Tuning a helical minibinder against an SGNH hydrolase-type esterase

The starting design was a 63-residue minibinder that lay against its target, an SGNH hydrolase-type esterase domain-containing protein from Actinomycetota, mainly through its third helix and C-terminal tail.

Target: MRNFVALGDSITVGMGDPLPDGGWRGWAALLAPAVGLELHNFAVSGALCADVEREQLPRALELRPDLAAVVVGVNDTLRRSFDVSRIGAALAHSVGALSAAGATVLTMRLPDPGLMLRLPAALARPLSRRIQAVNAVADAVAVRFGTVHLDVARHPETYDRRMWSVDRLHPSERGHRLVAHEYATMLGVPPPTREPSSAAPTRRAQLGWMATKGTRWVVDRSRDLVPYLVGMAAAEWWYGARGVRYRLEAAADRETAVALSELVAPAEGASGSGAAPSGLRSVATREDGADSAAKRADGAVRLGPWPDPMDAHLTSFDRLR

Starting binder: FGFNPDMSEEERKEFFTNIFAVVEGDEETLQEYWKRKGMNKLEQKFFIFMMHIHYLEIMKDYI

A model of the two together, with the target as the first chain:
């Protein structure tokens, strides 16, 4: 049995790398020939970690895969239901089950959406705390199950505008080729080419696409995200204005610490009885020093350039298994 | 600054033009719009904020 199963969201669907026939290719389809495996892509746009666990994982396990990918968590940061303990549990279950079935598992440290979109600080800061929490549990899961863990968040090319489609949320063809190249290299196989075969979409095409999606948004009467995001930003502004932002940071740190402790604590009656790994230690993660990339000139509001890389000290991809 | 389902086609095009301009950093388009609408600096900041909020809402099912 020679199967590669891909689980996750729109990144793994391949959005941003269109095929001529109207479908999506993406990094998983680019990687599959390089590893000589048949791709079965279960990814669904908008998927949360719980959706992967509940709706994608059972079907993926039926294929007894040799290679699996679990790349998900950005969507979770945008939801009222955000709960890093549940996210960690879902990731650990999905990755653990695939690993126990004999698959080599690919995982990813996700880029910060606030940096990619150049969001105002009142939105960027809370979303940055959330993606850092997701990445902390993803890193811990990767260590626990020995996954091939790609650090997109700190990769030096991630913040090159050419790596992203015109929507700034999905990788471009070039971005998808980078991901496939990096995974192939880490797997020890000849990587596929990094050079794009297609021209980037025009601005006119982007506006047309946005207008079409906006029309569908009018039909969708659920607008629960707008009030939630406004409330999140208002709270961030309020705590900042009162000099007590550290309380939000401390709460996020405590939630992350609880989630991490639950990943090493055995479930009732399910433990293998090993002592908690004393060496389980994330690479020294500095406290939240996320810089607001927003720049403002007096006289006019300016939209800044692409943000600088988050960390000039790259964790080498050669460190990843 | 929100989307209104009763918008004319011209108003809808303008709304999405502005969202795209915020996302891509098209400062010329935004400054022309703000000048035409007479927005002060605070209104401009709130406009950018709300355009990002609407973009995240529109895109929530495509991430």
């Amino acid at each position: 049995m020679r199967n590669f199963v891909a689980l996750g969201d729109s990144i793994t669907v391949g959005m941003g790398d269109p095929l001529p026939d109207g479908g999506w290719r993406g990094w998983a389809a680019l990687l599959a020939p390089a590893v000589g495996l048949e791709l079965h892509n279960f990814a669904v746009s908008g998927a949360l970690c719980a959706d992967v666990e509940r709706e994608q994982l059972p079907r993926a396990l039926e294929l007894r895969p040799d290679l699996a990918a679990v790349v998900v968590g950005v969507n979770d940061t945008l939801r009222r239901s955000f709960d890093v303990s549940r996210i960690g549990a879902a990731l650990a279950h999905s990755v653990g089950a695939l690993s126990a079935a004999g698959a080599t598992v690919l995982t990813m440290r996700l880029p910060d959406p606030g940096l990619m979109l150049r969001l105002p600080a009142a939105l960027a800061r809370p979303l940055s705390r959330r993606i850092q929490a997701v990445n902390a549990v993803a890193d811990a899961v990767a260590v626990r199950f020995g996954t091939v863990h790609l650090d997109v968040a700190r990769h030096p090319e991630t913040y090159d505008r050419r790596m992203w489609s015109v929507d700034r949320l999905h990788p471009s063809e070039r971005g998808h080729r980078l991901v496939a190249h990096e995974y192939a290299t880490m797997l020890g196989v000849p990587p596929p080419t990094r050079e794009p075969s297609s021209a980037a979409p025009t601005r006119r095409a982007q506006l047309g696409w946005m207008a079409t999606k906006g029309t569908r948004w009018v039909v969708d009467r659920s607008r629960d995200l707008v009030p939630y995001l406004v409330g999140m930003a208002a709270a961030e502004w309020w705590y900042g204005a009162r000099g007590v932002r550290y309380r939000l940071e401390a709460a996020a740190d405590r939630e992350t610490a609880v989630a991490l402790s639950e990943l090493v604590a055995p479930a009732e009656g399910a433990s293998g009885s090993g002592a908690a790994p004393s060496g389980l230690r994330s690479v020294a993660t500095r406290e939240d020093g996320a810089d607001s990339a927003a720049k403002r000139a007096d006289g006019a509001v300016r939209l800044g350039p692409w943000p600088d890389p988050m960390d000039a000290h790259l964790t080498s991809f050669d460190r990843l298994r | 600054f929100g989307f209104n389902p009763d918008m004319s086609e011209e108003e809808r095009k303008e709304f999405f033009t502005n969202i795209f301009a915020v996302v891509e950093g098209d400062e010329e388009t935004l400054q022309e719009y703000w000048k035409r609408k007479g927005m002060n600096k605070l209104e401009q900041k709130f406009f950018i904020f709300m355009m990002h909020i609407h973009y995240l809402e529109i895109m929530k099912d495509y991430i």

Helix 3 set F49, I53 and L56 against a hydrophobic target patch that included L123, V226 and L229, while the binder's E57 and K60 hydrogen-bonded to the target backbone between S222 and V226. The tail reached target S10, N75 and H170, and helix 1 rested on target R168, L207 and G214. Structures and outcomes alike came from computation, and nothing was measured at the bench. Each trial was built on and compared with the best design so far, called the template.

1. K60Q/I63Q changed a lysine that formed a salt bridge with target D224, along with the terminal isoleucine, which lay against target N75 and L169. The pair was predicted to diminish binding greatly. No reliable binding mode emerged. Losing the charge pair, the terminal packing or both may have been responsible.

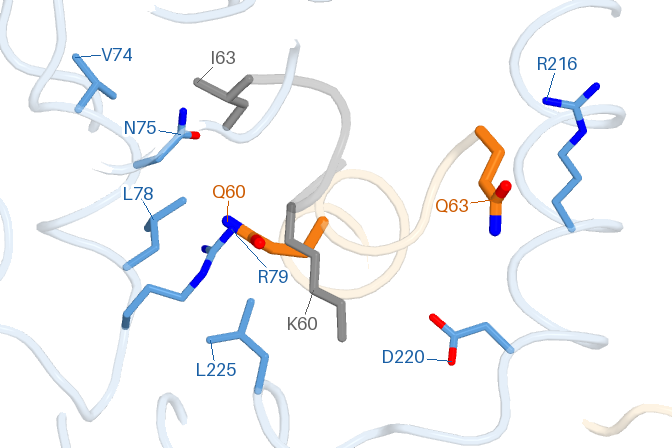
K60Q/I63Q overlaid on the template's pose, with old side chains in gray, new ones in orange, and target residues including N75, R79 and L225 in blue. Dashes in these pictures mark polar contacts in a single prediction; the discussion ignores those that don't recur across predictions.

2. E57F replaced a glutamate that hydrogen-bonded to the backbone of target L225 and V226, despite sitting near the like-charged D224. Computed binding went down sharply, and the binder could not be placed with confidence. A phenyl ring cannot make those hydrogen bonds, which probably outweighed any relief from charge repulsion.

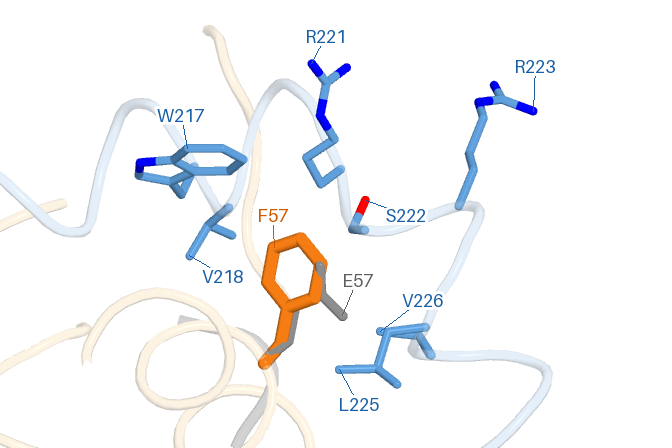
E57F beside target W217, R223, L225 and V226.

3. I58Y/K60E put an aromatic ring where isoleucine touched target W217 and reversed the charge facing target D224. The result was a predicted loss. The pose was too uncertain to assign new contacts. Repulsion from D224 was a plausible cause, though the bulkier tyrosine could also have contributed.

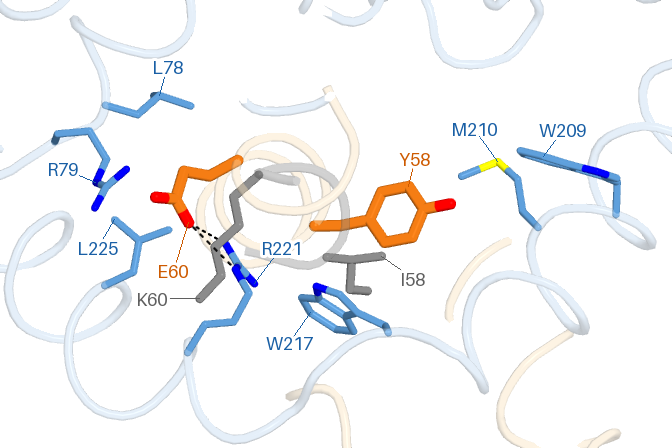
I58Y/K60E with target R79, W217 and L225.

4. H52Y enlarged a histidine that hydrogen-bonded to the backbone of target L117 and leaned on L119 and P120. This substitution was predicted to improve binding, and the variant became the template. Tyrosine kept those contacts, added a hydrogen bond to the backbone of target R118 and packed against L117. Its longer reach seemingly suited this target loop, even though binder V23 gave up its own bond to R118.

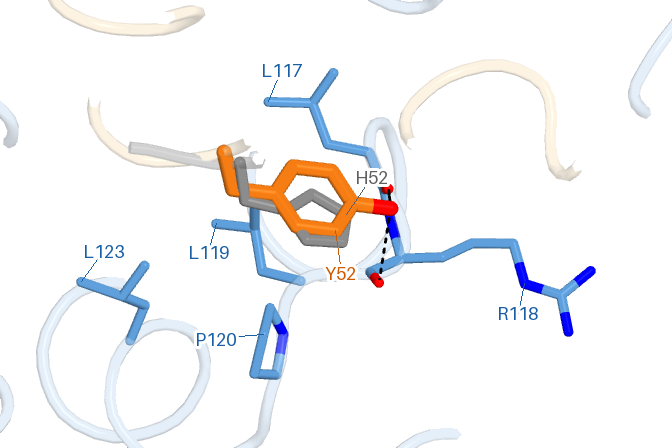
H52Y next to target L117, R118, L119 and P120.

5. Y62L exchanged a tail tyrosine that, in the new template, contacted target M15, W209 and K213. Computed binding went down. Leucine retained a backbone hydrogen bond to target H170 and made one to S10, but its side chain moved to W217. It was probably too small to span the surface the ring had covered.

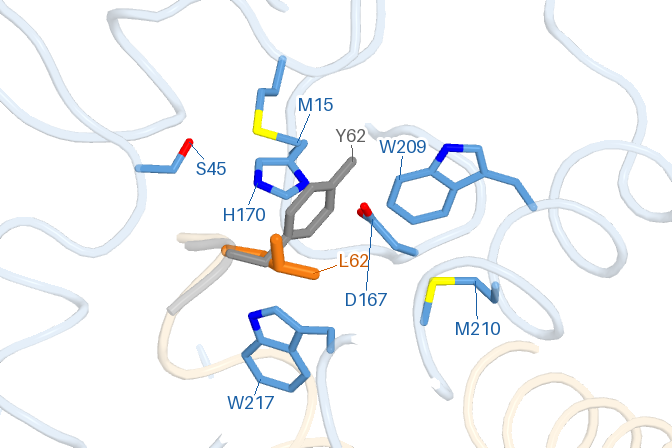
Y62L among target M15, H170, W209 and W217.

6. E24D/L56K shortened a glutamate paired with target R161 and put a charge in place of a leucine nestled against target L78 and L229. A large predicted loss followed, with no dependable pose. Lysine on a hydrophobic surface seemed the likelier cause, but this trial did not separate the two substitutions.

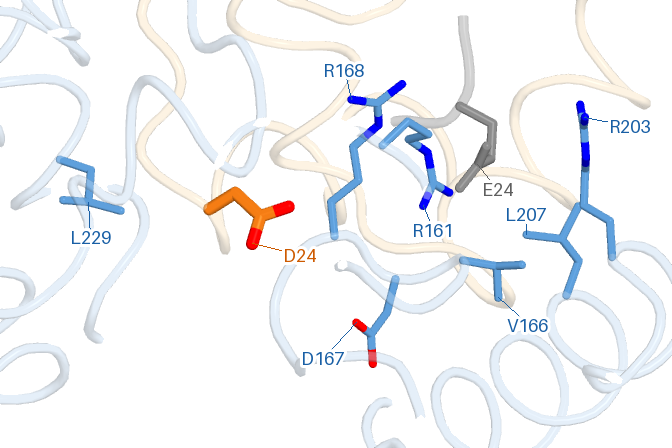
E24D overlaid on the template's pose, near target R161, R168 and R203.

7. I58L moved the branch point of a side chain resting on target W217. Predicted binding was essentially unchanged, so the template was kept. Leucine touched target G214 instead, and binder F49 lost contact with target V230. The position apparently tolerated a different aliphatic shape of the same size.

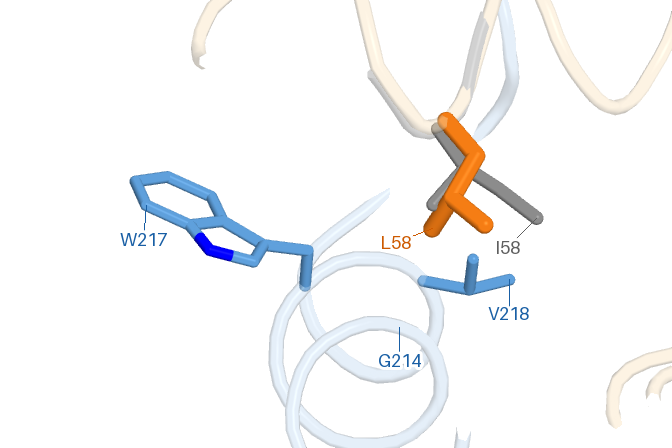
I58L alongside target G214, W217 and V218.

8. I53M altered an isoleucine seated among target L123, V226 and L229. It was predicted to impair binding. Methionine kept these partners and also reached target V230, so the contacts did not explain the result. One possibility was the cost of ordering a more flexible side chain.

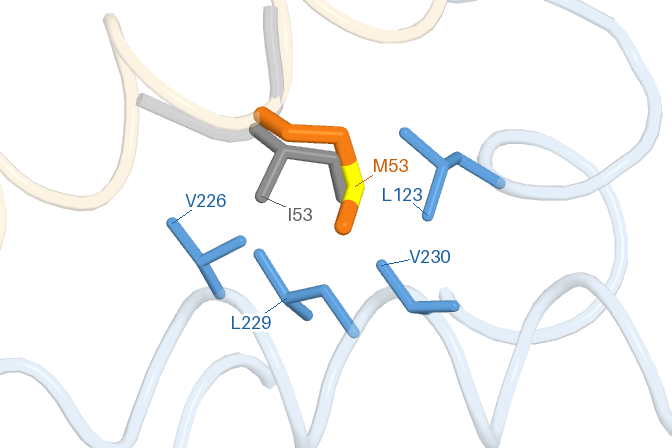
I53M with target L123, V226, L229 and V230.

9. F49I trimmed a phenylalanine that lay across target L123, V230 and A233. Computed binding went up, and the substitution joined H52Y in the template. Isoleucine itself touched target P120, while binder M50 and I53 gained contact with target V230 and binder H54 with target V226. Removing the ring may have let the rest of helix 3 settle closer.

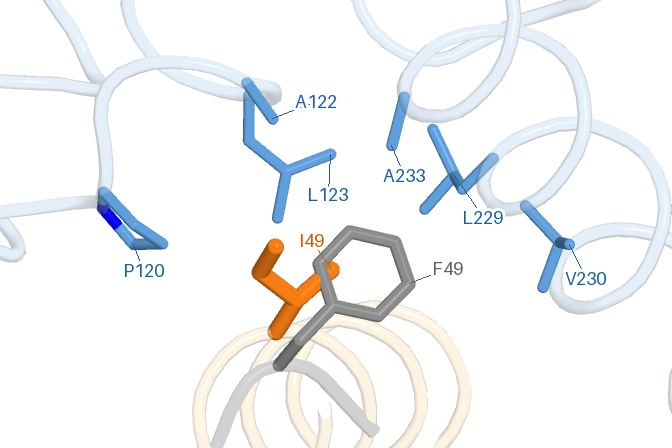
F49I near target P120, L123, V230 and A233.

10. I53E/E57R placed an acid where isoleucine met target L123, V226, L229 and V230, and a base where glutamate bonded to the target backbone from D224 to V226. Together they were predicted to impair binding severely. No trustworthy pose was found. Burying a carboxylate and removing the backbone bonds could each have cost more than arginine might gain near target D224.

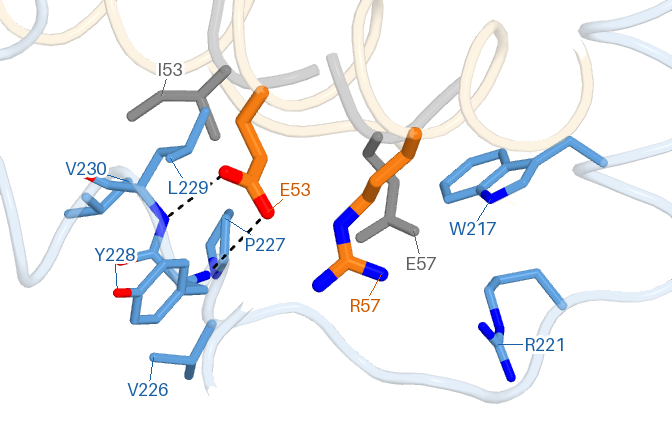
I53E/E57R beside target W217, V226, L229 and V230.

11. E57V/D61T changed the same backbone-binding glutamate and an aspartate that only grazed target S45 and G46. The predicted loss was large. The binder shifted, with valine touching target R221, L225 and V226 but making no hydrogen bonds, and threonine meeting target W217. The missing bonds were a likely cause, as with E57F, although D61T was not tested alone.

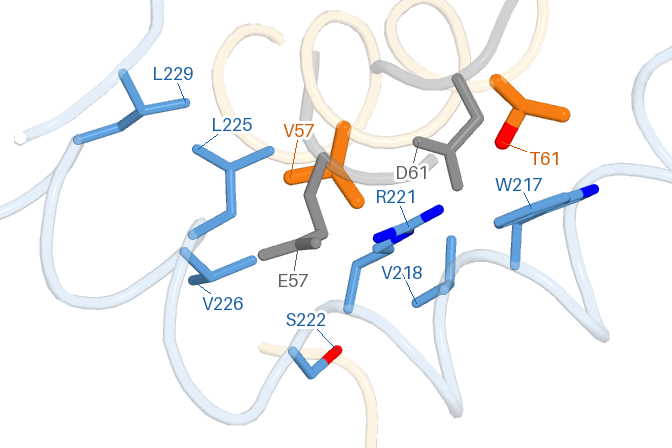
E57V/D61T with target W217, R221, L225 and V226.

12. E24G removed a helix 1 side chain that by now only brushed target V166, R168, R203 and Q206. Computed binding went down steeply. Glycine found no stable partner and the pose moved, costing binder Y52 its bond to target R118 and binder Y55 its contact with target L117. Such light contacts hardly accounted for so large an effect, but glycine's flexibility may have loosened the end of the helix.

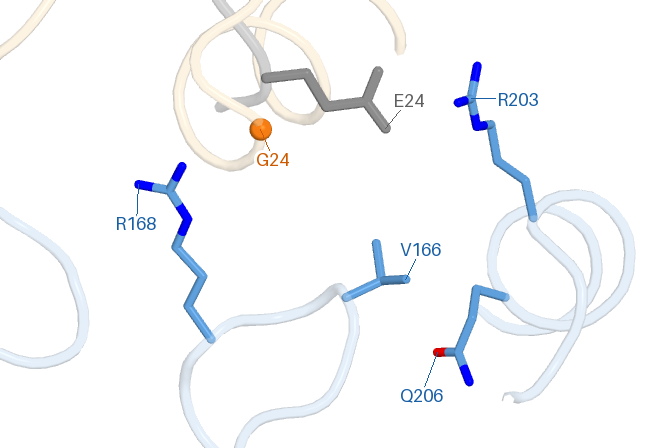
E24G among target V166, R168, R203 and Q206.

13. L56D swapped the leucine lying against target L78 and L229 for a short acid. This was predicted to diminish binding drastically, and the binder's placement became uncertain. Taken with the variant containing L56K, it suggested that this nonpolar site could not compensate for stripping water from a charge of either sign.

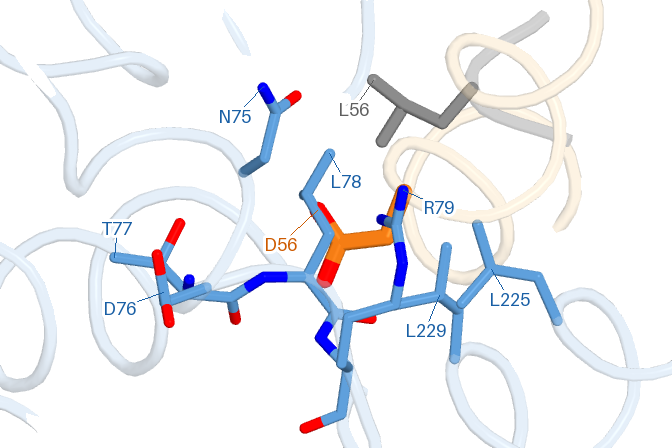
L56D overlaid on the template's pose, near target L78, R79, L225 and L229.

14. E57S/I58L shortened the glutamate bonded to the target's D224 to V226 backbone and reshaped the isoleucine touching target K213 and W217. The combination gave a predicted loss. Serine bonded to the backbone of target R221 and S222 instead, and leucine met target M210, W217 and V218. Since I58L alone had been neutral in an earlier template, serine was the likelier cause, perhaps being too short to reach the original partners.

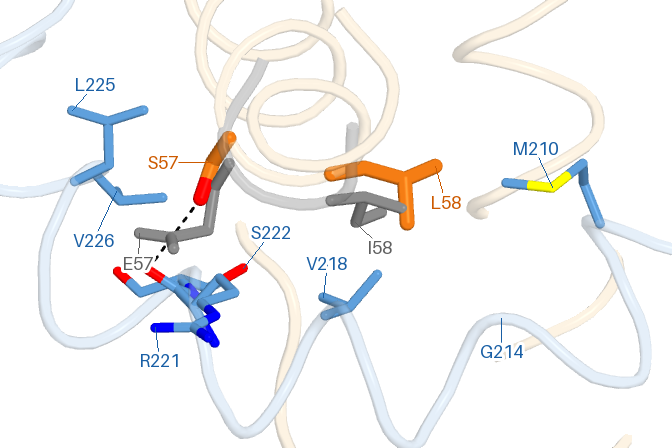
E57S/I58L next to target M210, R221, S222 and L225.

15. F20Y/E24T added a hydroxyl to a ring resting on target L207 and M210, and replaced the glutamate that skimmed target V166 and R203. The pair was predicted to boost binding, and both entered the template. Tyrosine hydrogen-bonded to the backbone of target M210 and lay against M210 and A211, while threonine touched target V166 and hydrogen-bonded to R203. Either or both may have secured helix 1.

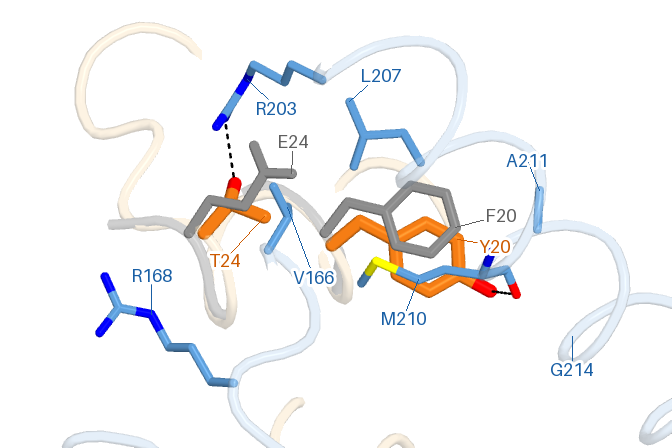
F20Y/E24T with target V166, R203, M210 and A211.

16. E57H put an imidazole in place of the glutamate, which lay against target W217 and R223 and bonded to the backbone of L225 and V226. Computed binding went down, and the template stayed. Histidine kept the bond to target L225 but not to V226, and binder T24 lost its bond to target R203. The ring appeared to be only a partial stand-in for the carboxylate.

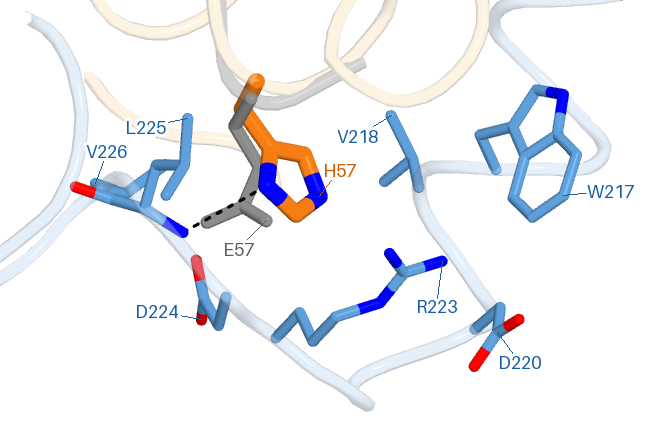
E57H beside target W217, D224, L225 and V226.

The best design overall came from trial 15 and carried F20Y/E24T/F49I/H52Y. Its interface was confidently modelled, and its predicted binding was far better than that of the starting design.

Final binder: FGFNPDMSEEERKEFFTNIYAVVTGDEETLQEYWKRKGMNKLEQKFFIIMMYIHYLEIMKDYI

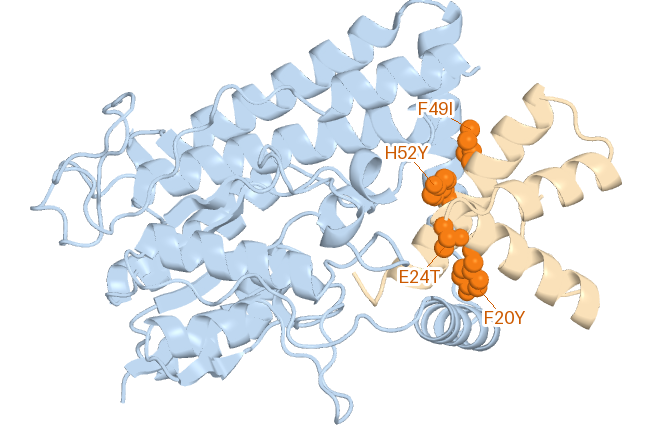
The whole final complex, with the target in pale blue, the binder in pale orange and the F20Y/E24T/F49I/H52Y side chains as orange spheres.

For this target, the predictions favored an interface carried by helix 3, combining hydrophobic packing with hydrogen bonds to the target backbone. On the binder, that meant glutamate at 57 for the backbone of target L225 and V226, and tyrosine at 52 for the backbone of target L117 and R118. Binder I49, I53 and L56 supplied branched aliphatic side chains for the nonpolar surface, and position 58 accepted isoleucine or leucine. Helix 1 did best with Y20 and T24, tested only as a pair. Near the binder's C terminus, the predictions favored the aromatic Y62 and, on the evidence of paired substitutions only, K60 facing target D224 and a hydrophobic I63.

The changes they disfavored were charges at binder positions 53 or 56, methionine at 53, glycine at 24 and every replacement tried for E57, however awkward that glutamate looked beside the target's D224.